User: The target is the chemotaxis protein CheW from Betaproteobacteria: MEAGKHLVKLRDFSTQLAERLKAAPQTAAEPTRLAVRIGAENYLLAMEQAGEIVSVPDIAPVPWTKPWYRGLANVRGRLVGVIDLMQLSGRPPLAADQASQMLVLGEALKVNAAILVTRAFGLRNLKDLEPVGRNGEGAPSWEAGRFRDLNGTVLTELDLGRLVTAEAFASIGI

The starting binder is a nanobody: QVQLVETGGGLVQPGGSLRLSCTASGFLSSIEFVTWYRQAPGKQRELVAVIKTSSGDTNYTDSVRGRFTISRDNTKNMVYLQMNSLKPEDTAVYYCNVPLNPSWGQGTQVTVSS

Predicted structure:
Amino acid sequence: MEAGKHLVKLRDFSTQLAERLKAAPQTAAEPTRLAVRIGAENYLLAMEQAGEIVSVPDIAPVPWTKPWYRGLANVRGRLVGVIDLMQLSGRPPLAADQASQMLVLGEALKVNAAILVTRAFGLRNLKDLEPVGRNGEGAPSWEAGRFRDLNGTVLTELDLGRLVTAEAFASIGI
Amino acid sequence: QVQLVETGGGLVQPGGSLRLSCTASGFLSSIEFVTWYRQAPGKQRELVAVIKTSSGDTNYTDSVRGRFTISRDNTKNMVYLQMNSLKPEDTAVYYCNVPLNPSWGQGTQVTVSS
């Protein structure tokens, strides 16, 4: 029942997003972003790059892979590669109690992967975000601009297109 | 994306041998690993063997170690799985893939029965 209630909530969320996209002015440039937390970091994702958010199933490790490639998970009959984005970004691994969900990447990205997330926590309109500082040297190529929302929360724009084409992402082996 | 075709499956008696082939098509600038998986009826797909293409290093799940050998012909983008001393529990559809590739082949059926 909780899974069914969760699915209904996600369907309502998805329906509302579709209606908002159809209602948006055709000349408007800035779409809505999905806000997610991964550990202590907050990120903004383009809606068209996100697939779905699911609970993390059992993950089967694959030998001789870097620690950020956590292994394979079965999502409704599909095996997807599970990514620890924090480790891939050169940060400490995401703790198990902070990896309760995963974001399956959108099909347009043409990569069979999911990213561990702590949780999705809302939508943000880019017009309500204030740019704050530039990413420093050494920031991963997939971390684009940084913004502050109306509550003072700092979020980093995560470009999943750049992530899946990055050399580090293609280099899974030890 | 890489397109993969598995061939070489069939019906064999216990103790027999088969050689599976994995042909990769499409374009890749480099392939770090090629992995064989299998899926027995009613079970999840499991890893069988892995080859690191640059070094030739291999690894196997415990149940096939010593009986199966993975190898690769780098000039042809072909990978093989030589399966010896086959047992009924090796009966499955066998698949090959490369990491994060969303496209799976049809697989090739291996049936080991007396």

Which site does it face?

Expert: A largely nonpolar surface formed by the target's Val62 to Tyr69 loop, nearby strands, and the C-terminal stretch from Phe169 to Ile174. Numbering is sequential along each chain, not by an antibody scheme. All structures and binding effects here are computed estimates, not measurements.

User: Is Phe33→Ile, in the binder's CDR1, favourable or unfavourable for binding?

Expert: Strongly favourable, by prediction. Phe33 rests against target Trp64 and Gly173, while isoleucine keeps only Trp64. Binder Val50 now reaches Trp64 too, and binder Pro99 meets target Tyr69, so the smaller side chain may let other residues settle closer. This mutant becomes the parent, the design that further changes are made on and compared with.

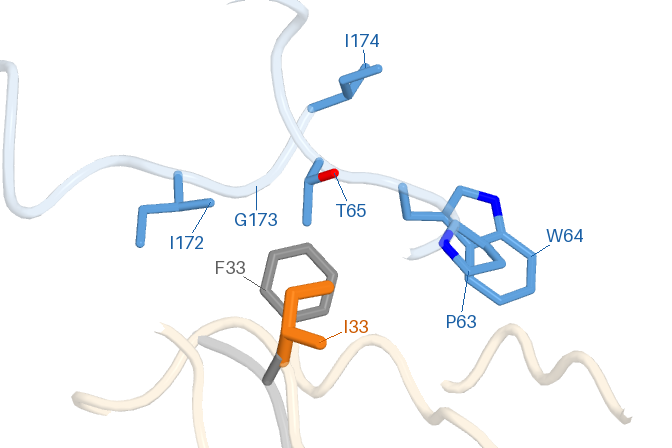
Phe33→Ile near target Trp64 and Gly173, with the old side chain gray, the new one orange and target residues blue. Dashes in these pictures mark polar contacts in a single prediction; a bond that most other predictions lack is treated as absent in the text.

User: If the binder carried Asn59→Gly in CDR2 and Leu100→Tyr in CDR3, would binding get stronger?

Expert: Yes, it is predicted to strengthen. Tyr100 keeps leucine's contacts with target Tyr69, Ala113, Phe169 and Ile172, and its backbone hydrogen bond to Asn112. It adds Ile83, Val111 and a hydrogen bond to the Phe169 backbone, suggesting a better-filled pocket. Gly59 largely gives up target Pro63, but neighbouring Thr58 gains a backbone hydrogen bond to target Trp64. Either change could be responsible, and both carry forward.

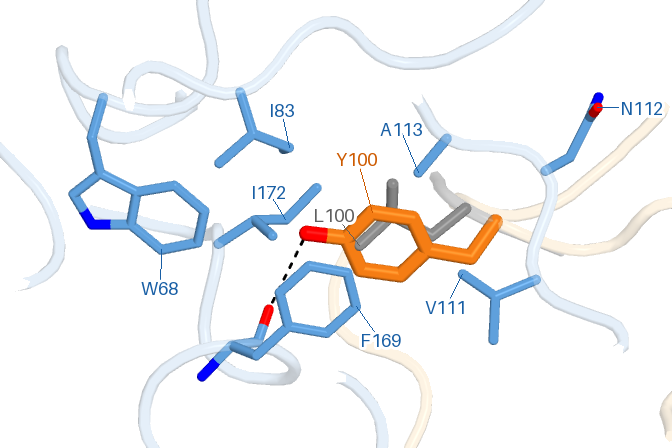
Leu100→Tyr among target Ile83, Val111, Ala113, Phe169 and Ile172.

User: Does Glu32→Ser together with Lys52→Ile gain affinity?

Expert: No, predicted affinity falls sharply. In the parent, CDR1's Glu32 hydrogen-bonds to target Ser171 and the backbone of Ile172 and Gly173, while CDR2's Lys52 bonds to the Ile174 backbone. The mutant cannot be placed reliably, perhaps because it loses this hold on the target's tail. The parent stays.

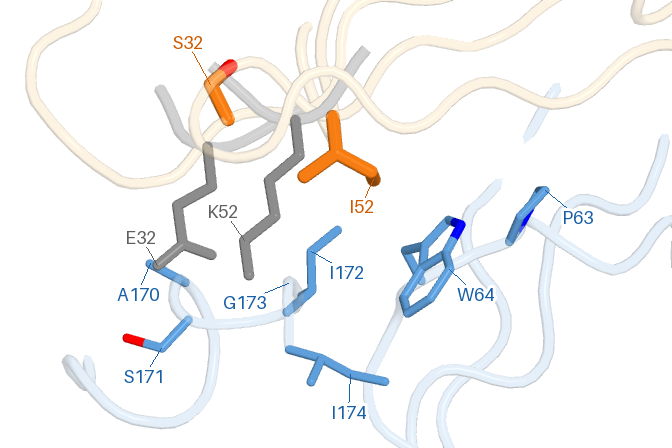
Glu32→Ser and Lys52→Ile beside target Ser171 to Ile174.

User: How does a mutant with Glu32→Arg and Thr58→Asn bind compared with the parent?

Expert: More weakly, as modelled. Arg32 forms a salt bridge with target Glu167 but abandons glutamate's hydrogen bonds to the tail, possibly a poor trade. Asn58 keeps the backbone bond to target Trp64, though it may still share the blame. Neither is kept.

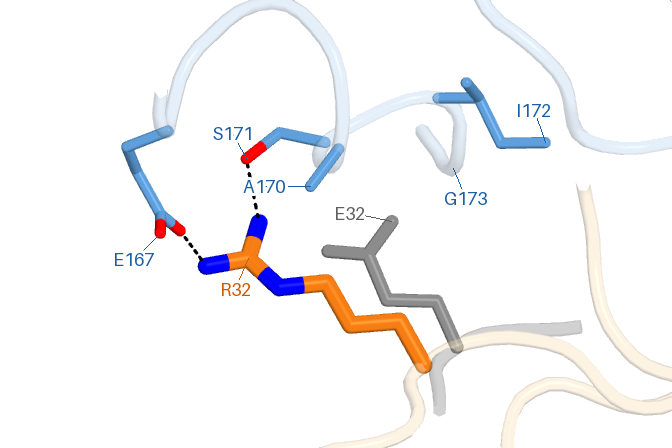
Glu32→Arg with target Glu167, Ser171, Ile172 and Gly173.

User: Is binding impaired by Tyr100→Lys?

Expert: Yes, severely, in the prediction. Lysine still bonds to the target's Phe169 backbone and touches Ala170 and Ile172, but loses the rest of the pocket. The binder shifts, and its framework residues Tyr37, Gln44 and Arg45 lose contact with target Leu79 and Asn74. Burying a charge among nonpolar side chains is probably too costly, and Tyr100 stays.

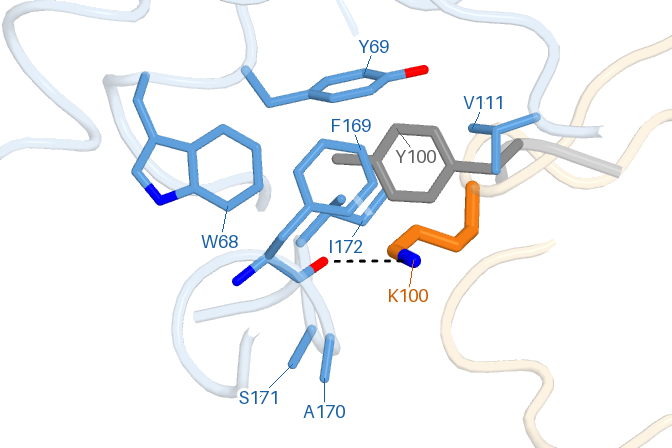
Tyr100→Lys near target Tyr69, Phe169, Ala170 and Ile172.

User: Explain what Tyr100→Arg does to binding.

Expert: It is expected to impair binding greatly. Arginine lies against target Ala170 alone, without either of tyrosine's hydrogen bonds. The binder again moves and sheds the same framework contacts. A flat but charged group seems no substitute for the aromatic ring.

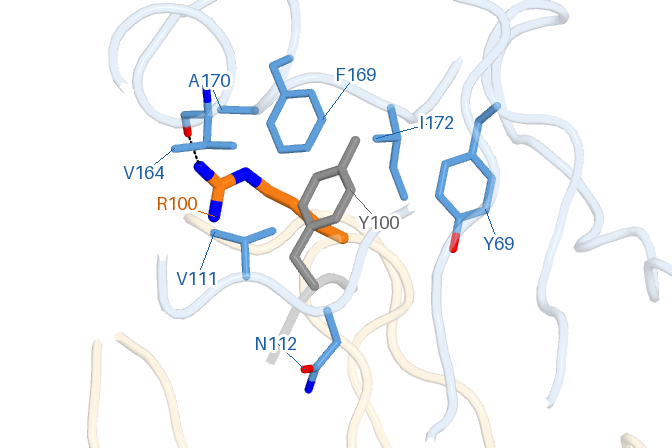
Tyr100→Arg with target Tyr69, Val111, Phe169 and Ala170.

User: Is Tyr100→Ser favourable or unfavourable?

Expert: Very unfavourable, as computed. Serine only grazes target Ala170 and Ile172, and the binder shifts, breaking the bond from its Thr58 to target Trp64. A hydroxyl on so short a side chain presumably leaves the pocket empty.

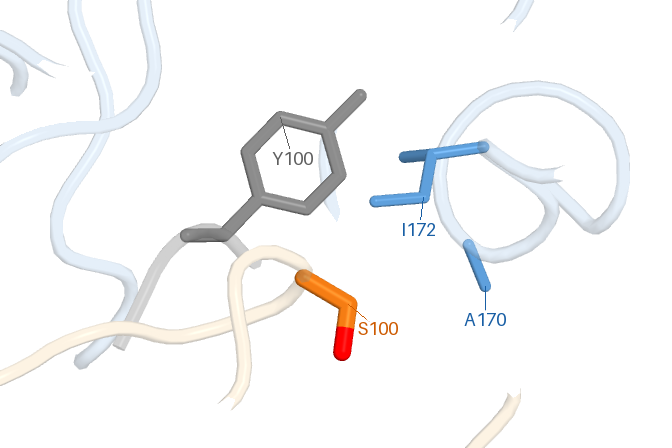
Tyr100→Ser near target Ala170 and Ile172, with the old binder laid onto the new pose.

User: With Ile33→Tyr and Tyr100→Phe, would binding get stronger?

Expert: No, it is predicted to weaken greatly. In the current parent, Ile33 touches target Ile172; Tyr33 adds Trp64, Thr65 and Gly173, and hydrogen-bonds to the Trp64 backbone. Phe100 stays in the pocket and gains target Gly81, but loses Val111 and the bond to the Phe169 backbone. Binder Thr58 also loses its bond. The hydroxyl added at 33, the one removed at 100, or both could be at fault. Both changes are dropped.

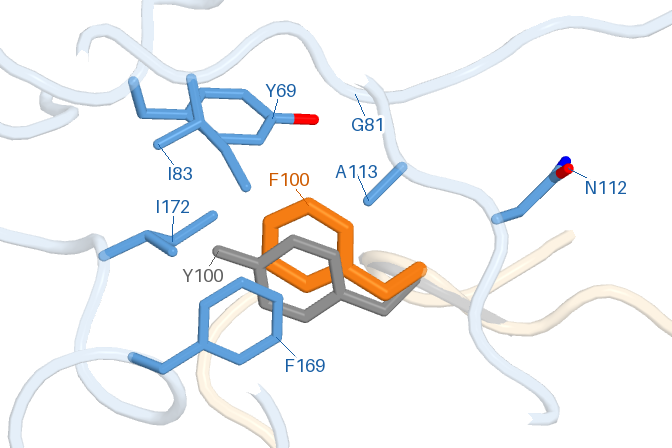
Tyr100→Phe among target Tyr69, Gly81, Ile83 and Phe169.

User: Is Asp57→Thr, in CDR2, a gain-of-affinity change?

Expert: No, it reduces modelled affinity. Both side chains lean on target Trp64, so the contacts do not explain the loss. Asp57 stays.

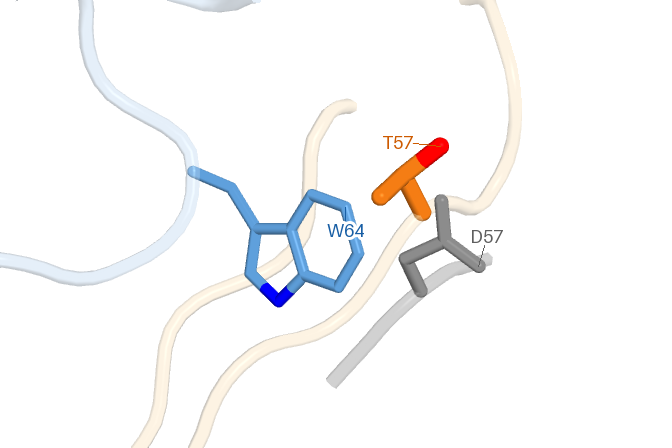
Asp57→Thr beside target Trp64.

User: Describe how a mutant with Glu32→Asp and Asp57→Glu binds relative to the parent.

Expert: It is predicted to bind more weakly, although both charges are conserved. Asp32 keeps the bonds to the target's Ile172 and Gly173 backbone but loses Ser171, while Glu57 still touches target Trp64. Shorter reach at 32 may matter, but the two effects cannot be separated.

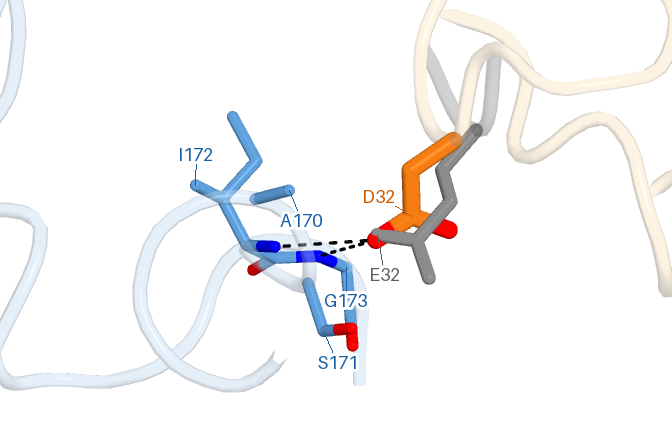
Glu32→Asp beside target Ser171, Ile172 and Gly173.

User: Does Tyr100→Asn impair binding?

Expert: Yes, the computed loss is large. Asparagine retains only target Ile172, and the binder shifts, its Arg45, Leu47 and Thr58 losing their contacts with target Leu79, Val62 and Trp64. Like serine, it is probably too small and polar for the pocket.

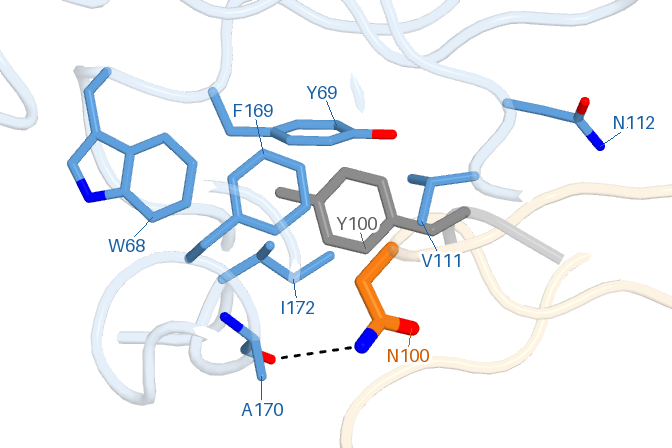
Tyr100→Asn near target Tyr69, Phe169 and Ile172.

User: What does Gly59→Leu do to binding?

Expert: It greatly weakens predicted binding. Glycine just brushes target Pro63 and Trp64. Leucine makes fuller contact with Pro63, but the binder moves, separating its Leu47 from target Val62 and breaking its Thr58 bond to Trp64. Bulk here may hold CDR2 away from the target loop, and Gly59 stays.

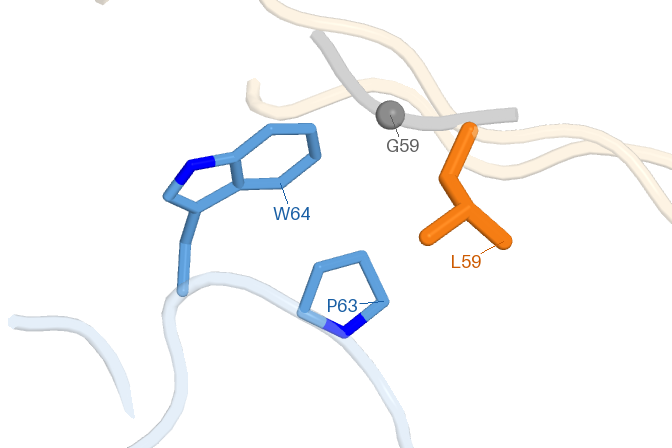
Gly59→Leu beside target Pro63 and Trp64.

User: State whether Asp57→Trp is favourable or unfavourable.

Expert: Unfavourable, by prediction. Tryptophan sits against target Trp64 as aspartate does, and binder Val50 gains target Val62, so the contacts offer no clear reason. The parent is unchanged.

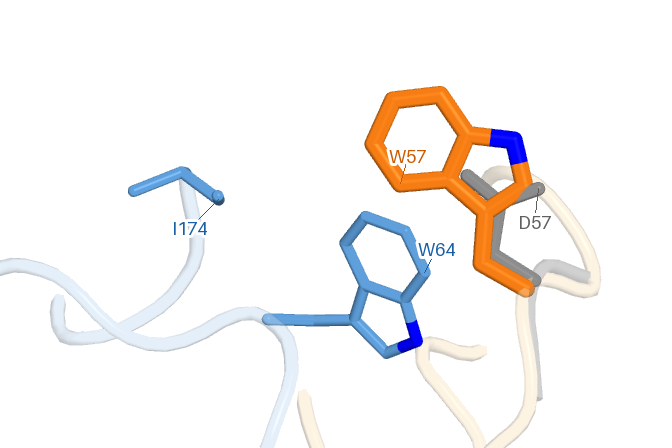
Asp57→Trp with target Trp64 and Ile174.

User: If the binder carried Lys52→Ile alone, would binding strengthen?

Expert: No, it is expected to weaken sharply. Isoleucine cannot replace lysine's hydrogen bond to the target's Ile174 backbone, and no trustworthy arrangement of the complex emerges. Since Ile174 ends the chain shown, a positive charge may also suit its terminal carboxylate. This change could account for the earlier loss alongside Glu32→Ser, leaving serine's own effect unknown.

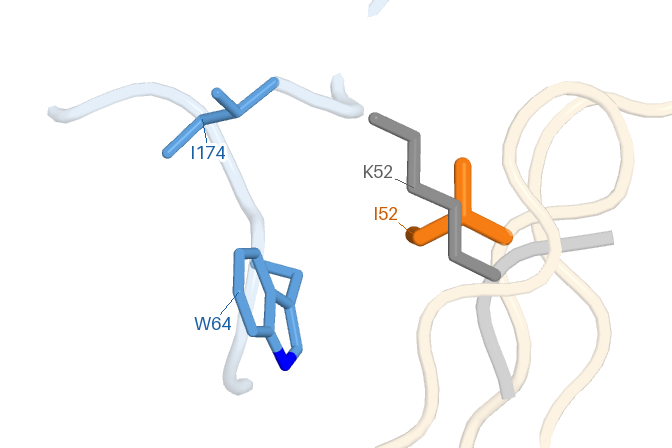
Lys52→Ile near target Trp64 and Ile174.

User: Does Asn101→Asp, in CDR3, gain affinity?

Expert: No, computed affinity drops. Asn101 hardly meets target Asn112, whereas Asp101 makes a backbone hydrogen bond to it, but binder Leu47 loses target Val62. The cause is unclear, though an added hydrogen bond evidently guarantees nothing. Asn101 stays.

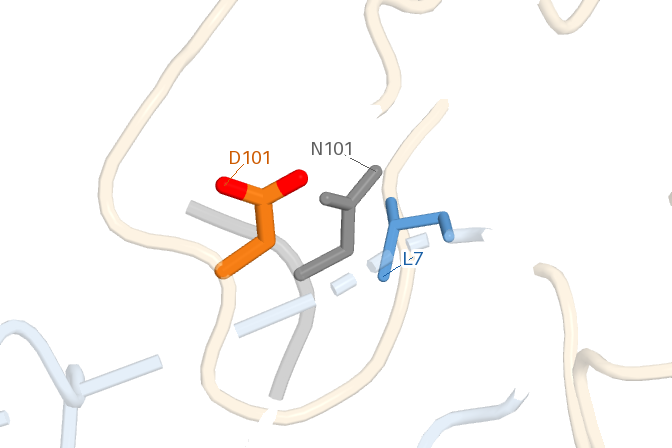
Asn101→Asp with target Leu7.

User: How does the Ile33→Phe mutant bind compared with the parent?

Expert: More tightly, as modelled, and the change is kept. Ile33 touches only target Ile172, while phenylalanine spans Trp64, Thr65, Ile172 and Gly173, linking loop and tail. Binder Arg45 gains a backbone hydrogen bond to target Asn74, and binder Leu47 reaches target Leu72. This reverses the first change, suggesting that the ring fits differently once Gly59 and Tyr100 are present.

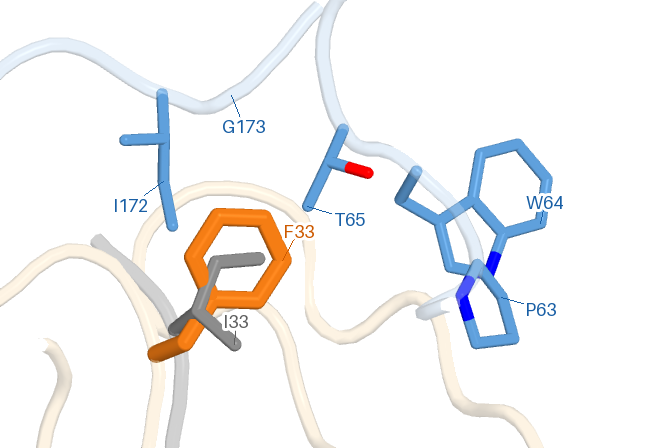
Ile33→Phe among target Trp64, Thr65, Ile172 and Gly173.

User: Which design is best overall?

Expert: The one differing from the start only by Asn59→Gly and Leu100→Tyr: QVQLVETGGGLVQPGGSLRLSCTASGFLSSIEFVTWYRQAPGKQRELVAVIKTSSGDTGYTDSVRGRFTISRDNTKNMVYLQMNSLKPEDTAVYYCNVPYNPSWGQGTQVTVSS

It is predicted to bind far better than the starting nanobody, with a confidently modelled interface.

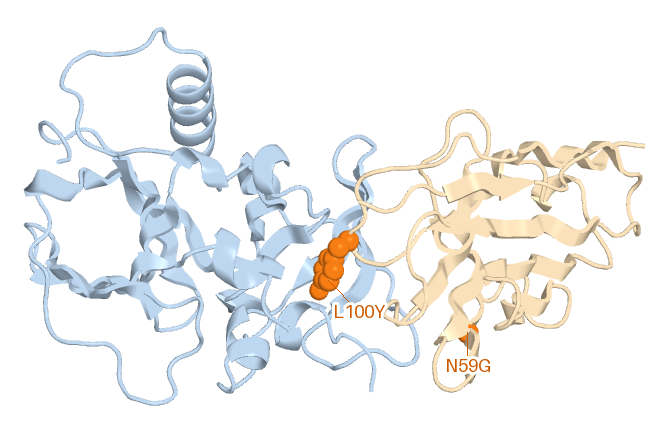
The whole final complex, target pale blue and binder pale orange, with Asn59→Gly and Leu100→Tyr marked by orange spheres.

User: What does this target want from a binder?

Expert: The predictions favour tyrosine at binder position 100, filling the target's nonpolar pocket around Tyr69, Ile83 and Phe169 while hydrogen-bonding to the backbone. They favour Lys52 and Glu32 as polar partners for the target's tail. Against the target's Trp64 loop, they prefer Asp57 and a tiny Gly59, which may leave room for Thr58's backbone bond. Position 33 suits a hydrophobic side chain whose best shape depends on context: isoleucine in the starting design, phenylalanine alongside Gly59 and Tyr100. Framework Tyr37, Leu47 and Trp104 cover target Leu72 and Leu79, though no mutant tests them.

The predictions argue most strongly against charged or small polar residues at 100, a bulky leucine at 59, isoleucine at 52, and Tyr33 paired with Phe100. Replacements at 57 and aspartate at 101 also fare worse, as does every mutant altering Glu32, although that residue is never changed alone.